The awkward thing about this site is that it asks for two kinds of chemistry at once. Much of the surface is basic, with arginines, lysines and histidines that reward negative charge. Between them sit small, nearly featureless patches, an alanine here and a serine there, where a binder has to rely on close packing and on hydrogen bonds to exposed backbone.

The target is an HTH arsR-type domain-containing protein from Gemmatimonadota. ArsR-family proteins are typically DNA-binding transcriptional regulators. The binder is a 67-residue helical minibinder. Every structure and outcome below is computed, not measured, so a real experiment could disagree.

Target sequence: MPNTHLVRAIEPAALARAADIIKLLGHAERLKIVEVLENNAATVTEIQDALDLPQAIVSQHLAKMRGCDIVAARRDGNHVYYRIVEPKVHHILNCIRHCDT

Starting binder: SEVAEKFAKLKEENPYGAKVLLEYYRVVFPGDEVADEELMGLIDQFGSMSEEELEDFLENFEEDFLN

The predicted pose of the binder on its target:
Amino acid sequence: MPNTHLVRAIEPAALARAADIIKLLGHAERLKIVEVLENNAATVTEIQDALDLPQAIVSQHLAKMRGCDIVAARRDGNHVYYRIVEPKVHHILNCIRHCDT
Amino acid sequence: SEVAEKFAKLKEENPYGAKVLLEYYRVVFPGDEVADEELMGLIDQFGSMSEEELEDFLENFEEDFLN
């Protein structure tokens, strides 16, 4: 096991994953959606109402984030609930909250 | 079904809105994991849009999905 003490290098797969997450969350509306989902799963309607966004806009953002495994959908009766499944999102939100500028 | 009947009504009342919704649906829901309630809401939204609003929607949608 190489333990060189020279570099705290990020594994290539982890680096590629982080790049995908950062690229996807580089959208203000997607950041607002994950902020809504931070503490509770929610339906499209609940997200739409919280952010005052058109339903189609919310649904397409959720579809992109689901395709990147940032959120997951769970059907419960006639409703589909979305929740965050990528732990890095919580860290990103915390970083944003504590940025002075 | 209720979704099918609602979409058929959209096709009669706003054919362009129906066309845009179908293109959107193919891209956004490739796995068909969508609630009937969500589809009903989308039908309402696209049905309420003018031709200019639909064209603006498509332009922004293509830009967002390409990036």
């Amino acid at each position: 096991m190489p333990n060189t003490h020279l570099v705290r290098a990020i594994e290539p797969a982890a680096l590629a994953r982080a790049a995908d997450i950062i690229k996807l969350l580089g959208h203000a509306e997607r950041l607002k959606i994950v902020e809504v989902l931070e503490n509770n799963a929610a339906t499209v309607t609940e997200i739409q109402d919280a952010l005052d966004l058109p339903q189609a806009i919310v649904s397409q953002h959720l579809a992109k984030m689901r395709g990147c495994d940032i959120v997951a959908a769970r059907r419960d009766g006639n409703h589909v609930y979305y929740r965050i499944v990528e732990p890095k999102v919580h860290h990103i939100l915390n970083c944003i909250r504590h940025c002075d500028t | 079904s209720e979704v099918a009947e609602k979409f058929a009504k959209l096709k009669e009342e706003n054919p362009y809105g129906a066309k845009v919704l179908l293109e959107y649906y193919r891209v956004v829901f490739p796995g068909d994991e969508v609630a009937d309630e969500e589809l009903m809401g989308l039908i309402d939204q696209f049905g309420s849009m003018s031709e200019e609003e639909l064209e603006d929607f498509l332009e922004n949608f293509e830009e967002d999905f390409l990036n």

In the starting model, binder helices 2, 3 and 4 surround the target's Q55, A56 and Q60. Binder Y24, L42, Q45, F46 and F57 all meet A56, while D64 forms a salt bridge with target R30. This design is the first incumbent.

Mutant 1: L42M

L42 is on the binder's helix 3, packed against target Q55 and A56. The change swaps one greasy side chain for another. Compared with the incumbent, L42M is predicted to reduce affinity for the target sharply. The model settles on no clear placement for M42, so there are no new contacts to read. One possible reason is that methionine's more flexible chain fills this spot less well than leucine. The incumbent stays.

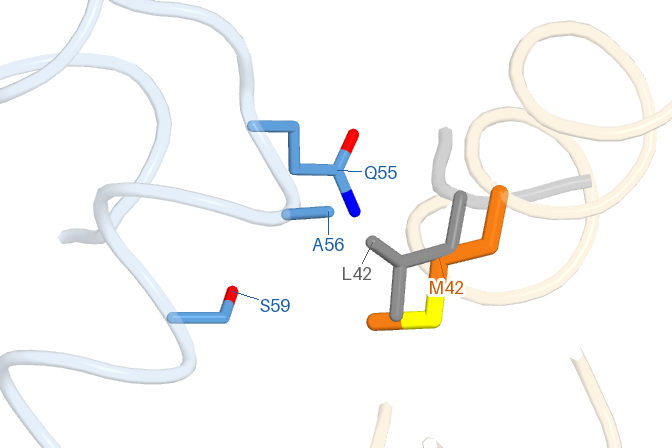
Close-up of L42M, with the old side chain in gray, the new one in orange and target residues Q55, A56 and S59 in blue. Each close-up shows one of several predicted models, with close polar atoms joined by dashes; some don't hold up in repeat predictions, and the text doesn't count them.

Mutant 2: F61Y

F61 is on helix 4 and packs on target Q60. The change keeps the ring and adds a hydroxyl. With F61Y in place, predicted binding to the target is about the same as for the incumbent. Y61 still packs on Q60, and binder F29 picks up packing on target A63. Keeping the aromatic ring probably matters more here than the added hydroxyl, which finds no partner of its own. The incumbent stays.

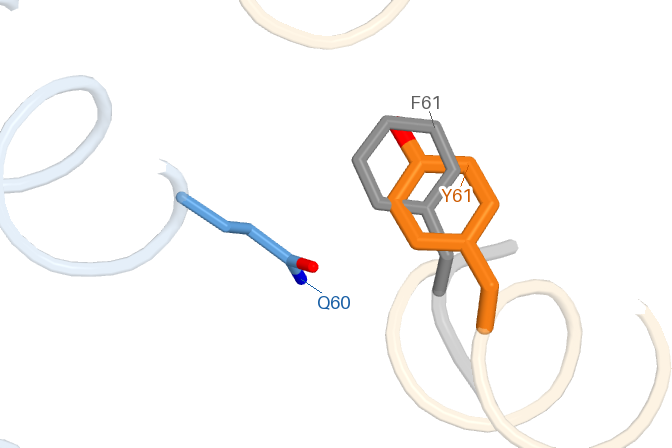
Close-up of F61Y beside target residue Q60.

Mutant 3: E37D

E37, on helix 3, hydrogen-bonds to target H79. The change shortens the side chain by one carbon but keeps the acid. The model suggests that E37D leaves affinity for the target where it was. D37 makes the same hydrogen bond to H79, which likely explains the lack of movement. The incumbent stays.

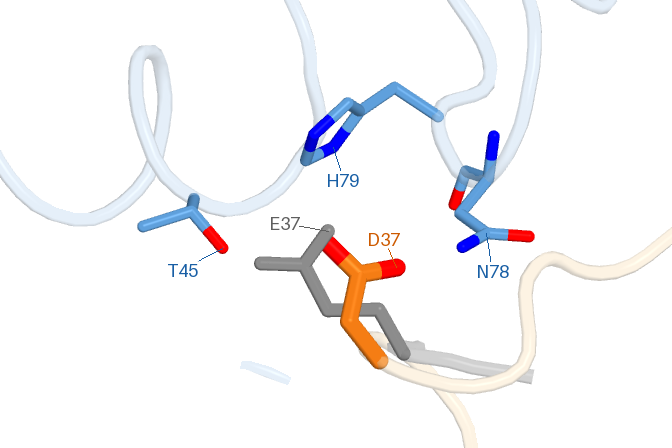
Close-up of E37D, with target residues T45, N78 and H79.

Mutant 4: G41Y/N67A

There are two changes here. G41 is on helix 3, just grazing target Q55, and N67 is at the binder's C-terminal end, with slight contact to target K23 and K64. Following G41Y/N67A, this binder is predicted to bind the target much more weakly. Neither new residue gets a reliable placement. A bulky tyrosine where there was no side chain could well clash, but this mutant alone can't say which change does the damage. The incumbent stays.

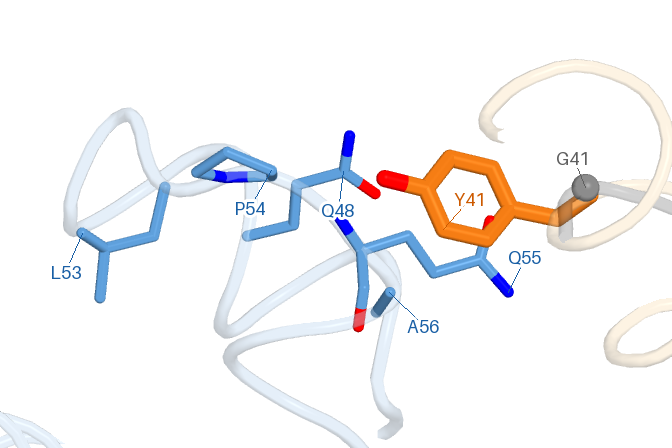
Close-up of G41Y from the double mutant, laid onto the earlier design's pose, with target residues Q48, L53, P54, Q55 and A56.

Mutant 5: E37L/L42M

This one pairs L42M with a new change at E37, the residue that hydrogen-bonds to target H79. L42 again starts out packed on target Q55 and A56. Introducing E37L/L42M into the binder decreases its predicted affinity for the target. Neither side chain has a dependable pose. L42M is already predicted to be harmful alone, so it may account for the loss. What E37L adds can't be separated out. The incumbent stays.

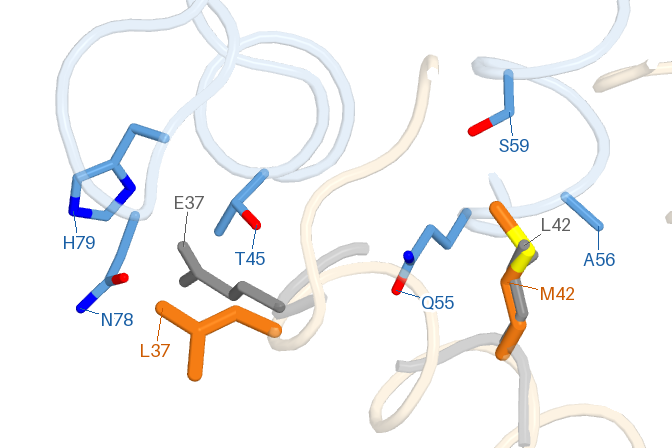
Close-up of E37L and L42M, with target residues T45, Q55, A56, S59, N78 and H79.

Mutant 6: Y24Q/Q45Y

Y24, on helix 2, packs on target A56 and hydrogen-bonds to its backbone. Q45, on helix 3, packs on A56 too and hydrogen-bonds to the backbone of Q55 and A56. The pair of changes removes an aromatic at one position and adds one at the other. Compared with the incumbent, Y24Q/Q45Y is predicted to reduce affinity for the target. The model gives no trustworthy position for either new residue. Two well-used side chains change together, so the blame can't be divided. The incumbent stays.

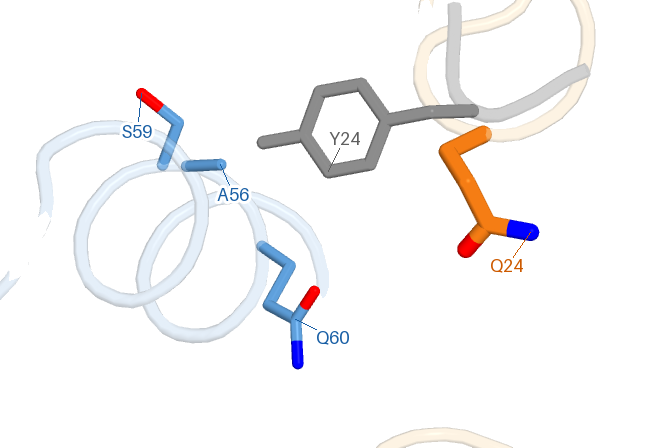
Close-up of Y24Q from the double mutant, laid onto the earlier design's pose, with target residues A56, S59 and Q60.

Mutant 7: F65M

F65, near the end of helix 4, packs on target Q60 and K64. The change trades a rigid ring for a flexible chain. With F65M in place, predicted binding to the target is stronger than for the incumbent. M65 keeps the packing on Q60 and K64. Nearby, binder V28 shifts from Q60 to S59 and A63 and gains a backbone hydrogen bond to R66, while E37 loses its bond to H79. Methionine's flexibility may suit the long side chains of Q60 and K64 better. F65M is carried forward as the new incumbent.

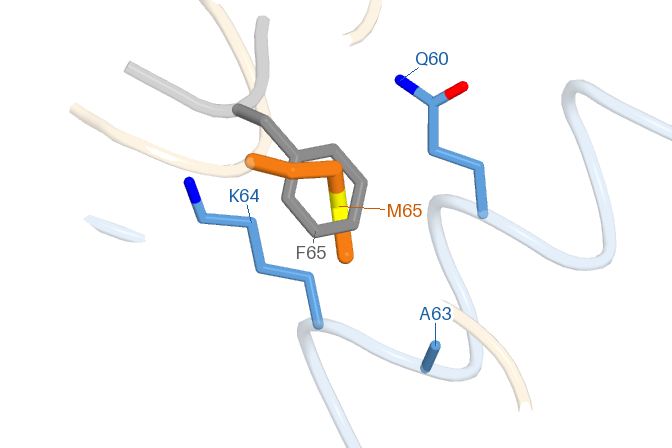
Close-up of F65M, with target residues Q60, A63 and K64.

Mutant 8: Q45E

Q45 still packs on target A56 and hydrogen-bonds to the backbone of Q55 and A56. The change is close to the same size but brings a negative charge. The model suggests that Q45E leaves affinity for the target higher than before. E45 keeps both backbone hydrogen bonds and now packs on P54 and Q55. Binder F29 gains packing on S59 and E33 on R66, while V28 loses its bond to R66. A likely reason is that an acid suits this largely basic surface. Q45E joins F65M in the incumbent.

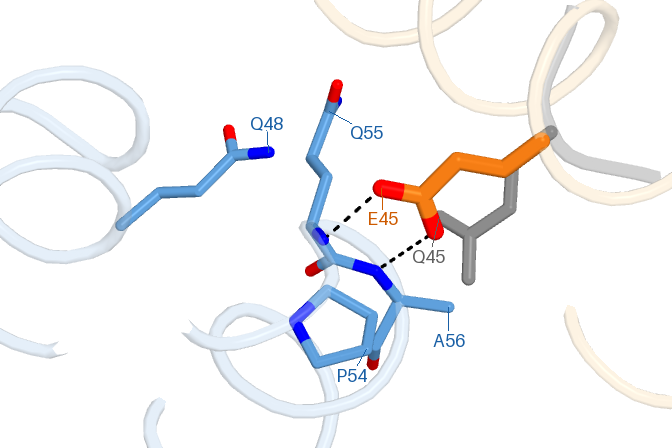
Close-up of Q45E, with target residues Q48, P54, Q55 and A56.

Mutant 9: Y24V

Y24 is still packed on target A56 and hydrogen-bonded to its backbone. The change leaves a small greasy side chain with no ring and no hydroxyl. Following Y24V, this binder is predicted to bind the target much more weakly. V24 keeps no lasting contact with the target, and the packing of F29 on S59 and E33 on R66 goes too. Valine is probably too small, and unable to hydrogen-bond through its side chain, to replace tyrosine here. The incumbent stays.

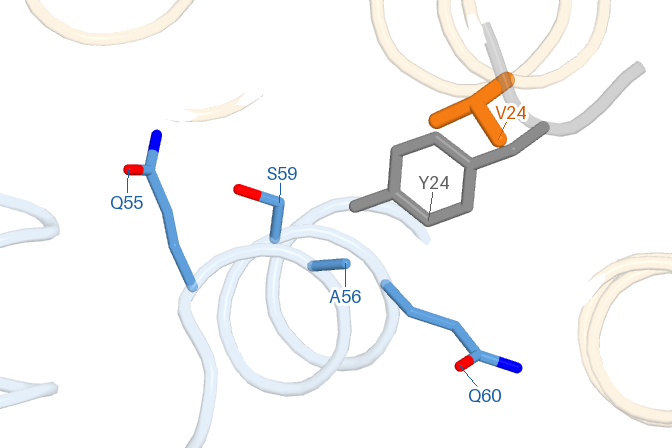
Close-up of Y24V, with target residues Q55, A56, S59 and Q60.

Mutant 10: F61W

F61 packs on target Q60, as before. The change puts in a larger aromatic with an N–H group. Introducing F61W into the binder leaves its predicted affinity for the target unchanged. W61 hydrogen-bonds to Q60. Y24 gains a bond to the backbone of Q60, F29 moves from S59 to A63, A35 packs on V80, and contacts from V28 to S59 and E33 to R66 are lost. The gains and losses plausibly cancel. The incumbent stays.

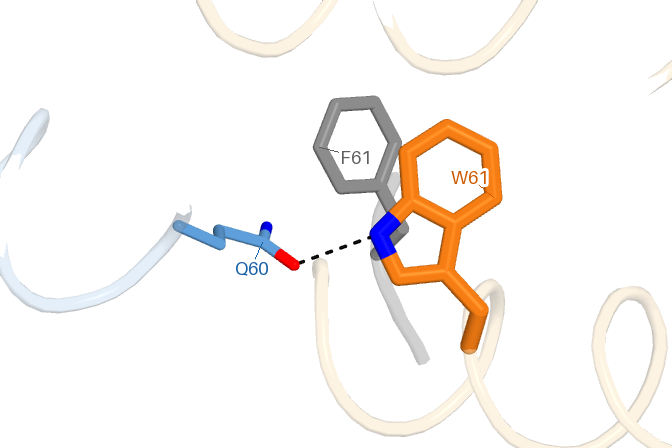
Close-up of F61W beside target residue Q60.

Mutant 11: E45K

E45 packs on target P54 and Q55 and hydrogen-bonds to the backbone of Q55 and A56. The change reverses its charge. Compared with the incumbent, E45K is predicted to reduce affinity for the target severely. K45 has no well-defined placement. A positive charge facing a mostly basic surface is the likely problem. The incumbent stays.

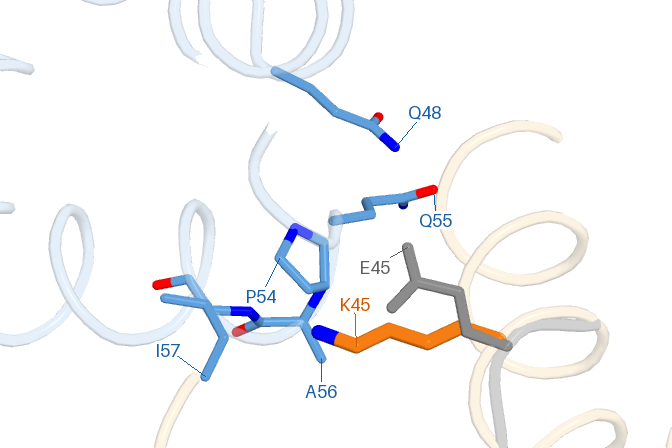
Close-up of E45K, laid onto the earlier design's pose, with target residues Q48, P54, Q55, A56 and I57.

Mutant 12: V34T

V34 is in the loop between helices 2 and 3, only brushing target R75. The change swaps a methyl for a hydroxyl. With V34T in place, predicted binding to the target is about the same as for the incumbent. Residue 34 now hydrogen-bonds to R75, but through its backbone. That may be why the side chain's identity matters little. The incumbent stays.

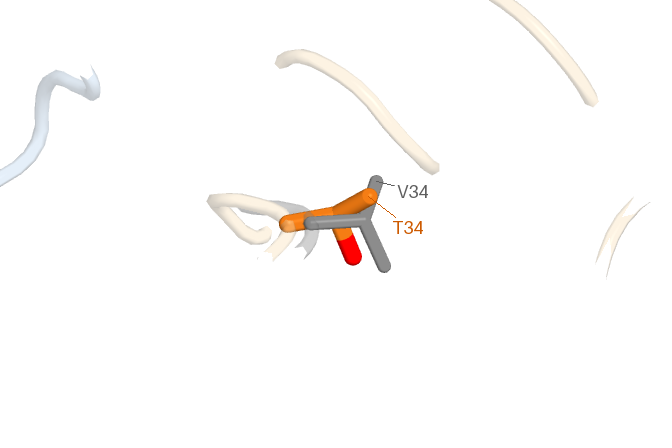
Close-up of V34T, where no target residue is close enough to be drawn.

Mutant 13: G41Y

This is the helix 3 change from the earlier double mutant, now alone and in the newer background. G41 makes only marginal contact with target Q55. The model suggests that G41Y leaves affinity for the target far lower than before. Y41 has no clear pose. The tyrosine is enough to cause a large predicted loss by itself, probably because of its bulk. The incumbent stays.

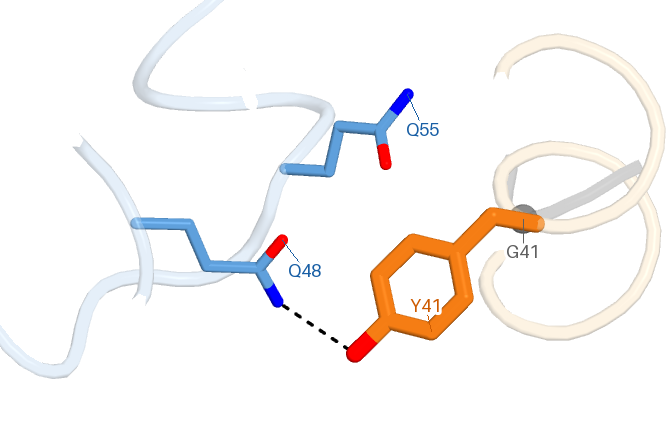
Close-up of G41Y, with target residues Q48 and Q55.

Mutant 14: E38W

E38, on helix 3, packs on target V44 and makes a backbone hydrogen bond to Q55. The change replaces an acid with a large aromatic. Following E38W, this binder is predicted to bind the target more weakly. W38 keeps both contacts and adds packing on Q55. Elsewhere, D32 forms a salt bridge with R66, while F29 loses S59 and E33 loses R66. The extra packing doesn't compensate, and losing a negative charge beside a basic surface may be part of the cost. The incumbent stays.

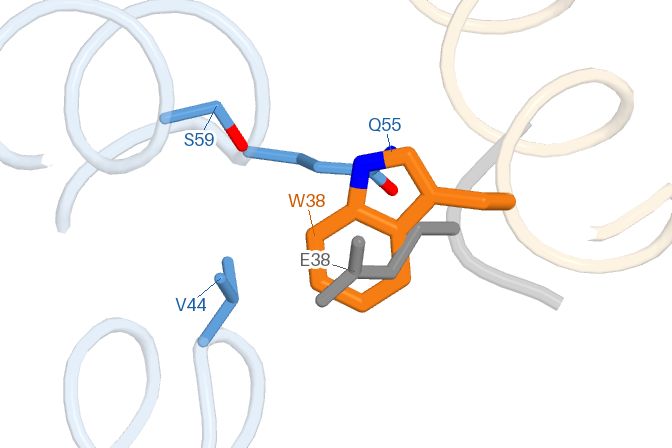
Close-up of E38W, with target residues V44, Q55 and S59.

Mutant 15: E33Q

E33, in the same loop as V34, packs on target R66 and forms a salt bridge with it. The change removes the charge. Introducing E33Q into the binder leaves its predicted affinity for the target unchanged. Q33 hardly meets R66 at all. This salt bridge therefore seems to contribute little in the model. The incumbent stays.

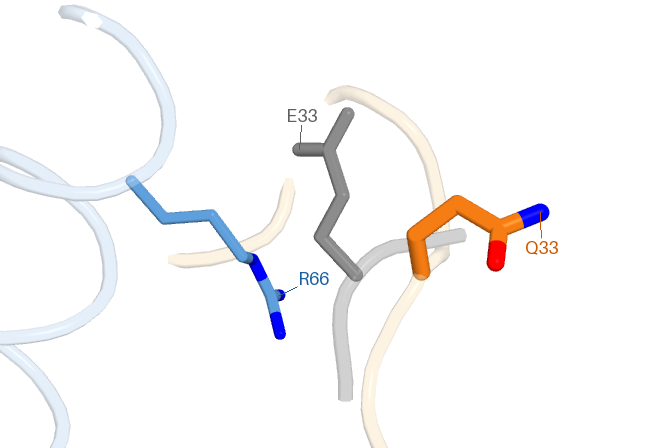
Close-up of E33Q, with the old binder laid onto the new pose and target residue R66 shown.

Mutant 16: D32G/N60E

D32 is in the loop, in slight contact with target R75. N60 is on helix 4 and has no lasting contact with the target. Compared with the incumbent, D32G/N60E is predicted to enhance affinity for the target. G32 makes a backbone hydrogen bond to R75, while E60 still touches nothing on the target. V28 regains its backbone bond to R66, E33 packs on A73, and E45 shifts its packing from P54 and Q55 to A56. Glycine's flexibility may help the loop reach R75, but neither change was tried alone, so the credit stays shared. Both are carried forward with F65M and Q45E.

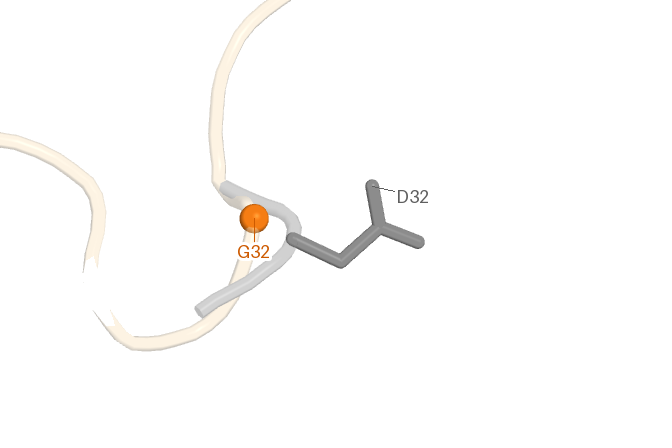
Close-up of D32G from the double mutant, where no target residue is close enough to be drawn.

Mutant 17: A35P

A35 is at the end of the loop, lightly touching target R75, N78, H79 and V80. The change adds a rigid ring. With A35P in place, predicted binding to the target is about the same as for the incumbent. P35 packs on V80, E33 gains a backbone bond to R75, and E45 packs on P54 and Q55. In exchange, E33 loses R66 and F29 loses S59. This looks like an even trade. The incumbent stays.

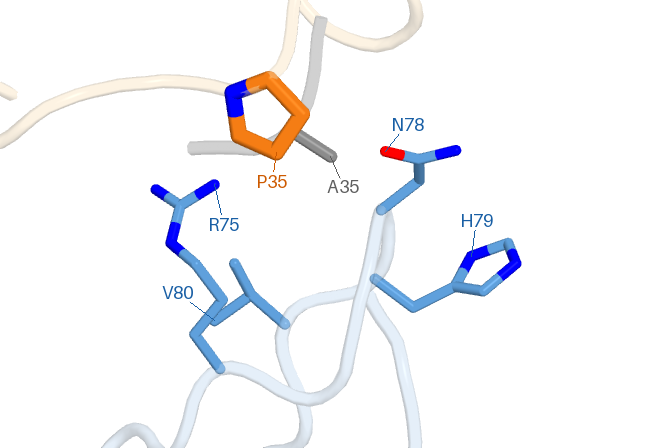
Close-up of A35P, with target residues R75, N78, H79 and V80.

Mutant 18: E45Q

E45 packs on target A56 and hydrogen-bonds to its backbone. The change restores the original glutamine, removing the charge. The model suggests that E45Q leaves affinity for the target much lower than before. Q45 keeps those contacts and even adds a bond to the backbone of Q55, so contacts don't explain the drop. The lost negative charge is the likeliest reason. The incumbent stays.

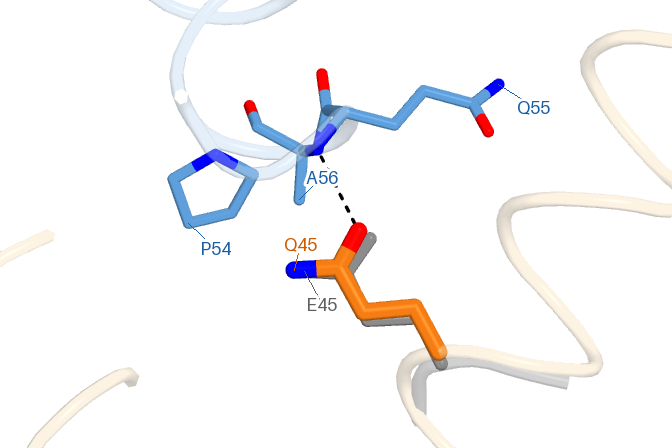
Close-up of E45Q, with target residues P54, Q55 and A56.

Where it ends up

The overall best is the starting design plus D32G, Q45E, N60E and F65M, and its predicted binding is far stronger than the start's.

Final binder: SEVAEKFAKLKEENPYGAKVLLEYYRVVFPGGEVADEELMGLIDEFGSMSEEELEDFLEEFEEDMLN

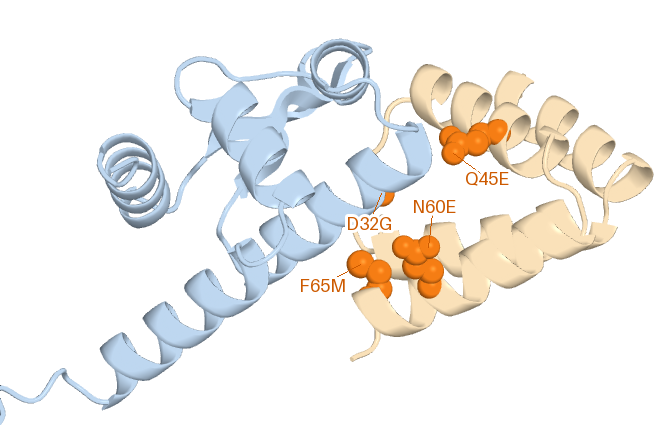
The whole final complex, with the target in pale blue, the binder in pale orange, and the side chains that differ from the start as orange spheres.

What this target wants from a binder

The predictions favor building around target A56 and its neighbors Q55 and Q60. Position 24 wants tyrosine: valine is predicted to fail badly there, and glutamine did poorly in a double mutant that can't isolate it. Position 42 wants leucine, since even methionine is predicted to cost a lot. Position 45 wants glutamate. Neutral glutamine and positive lysine are both predicted to be much weaker, which fits a preference for negative charge. Position 41 is best left as glycine, because tyrosine is strongly disfavored.

On helix 4, position 61 accepts phenylalanine, tyrosine or tryptophan about equally, and position 65 prefers methionine to phenylalanine. At 38, the acid is favored over tryptophan. At 37, aspartate does as well as glutamate, while leucine was only tried alongside a harmful change.

The loop is more forgiving. V34T, A35P and E33Q all come out neutral, even though the last gives up a salt bridge. Glycine at 32 and glutamate at 60 are favored as a pair, with their separate effects unknown. F46, F57 and D64 also touch the target in the final model, but they were never varied, so how much they matter remains open.

The things to avoid are bulk at 41, lost charge at 45, and the assumption that more contacts mean tighter binding: E38W adds packing and is still predicted to be weaker.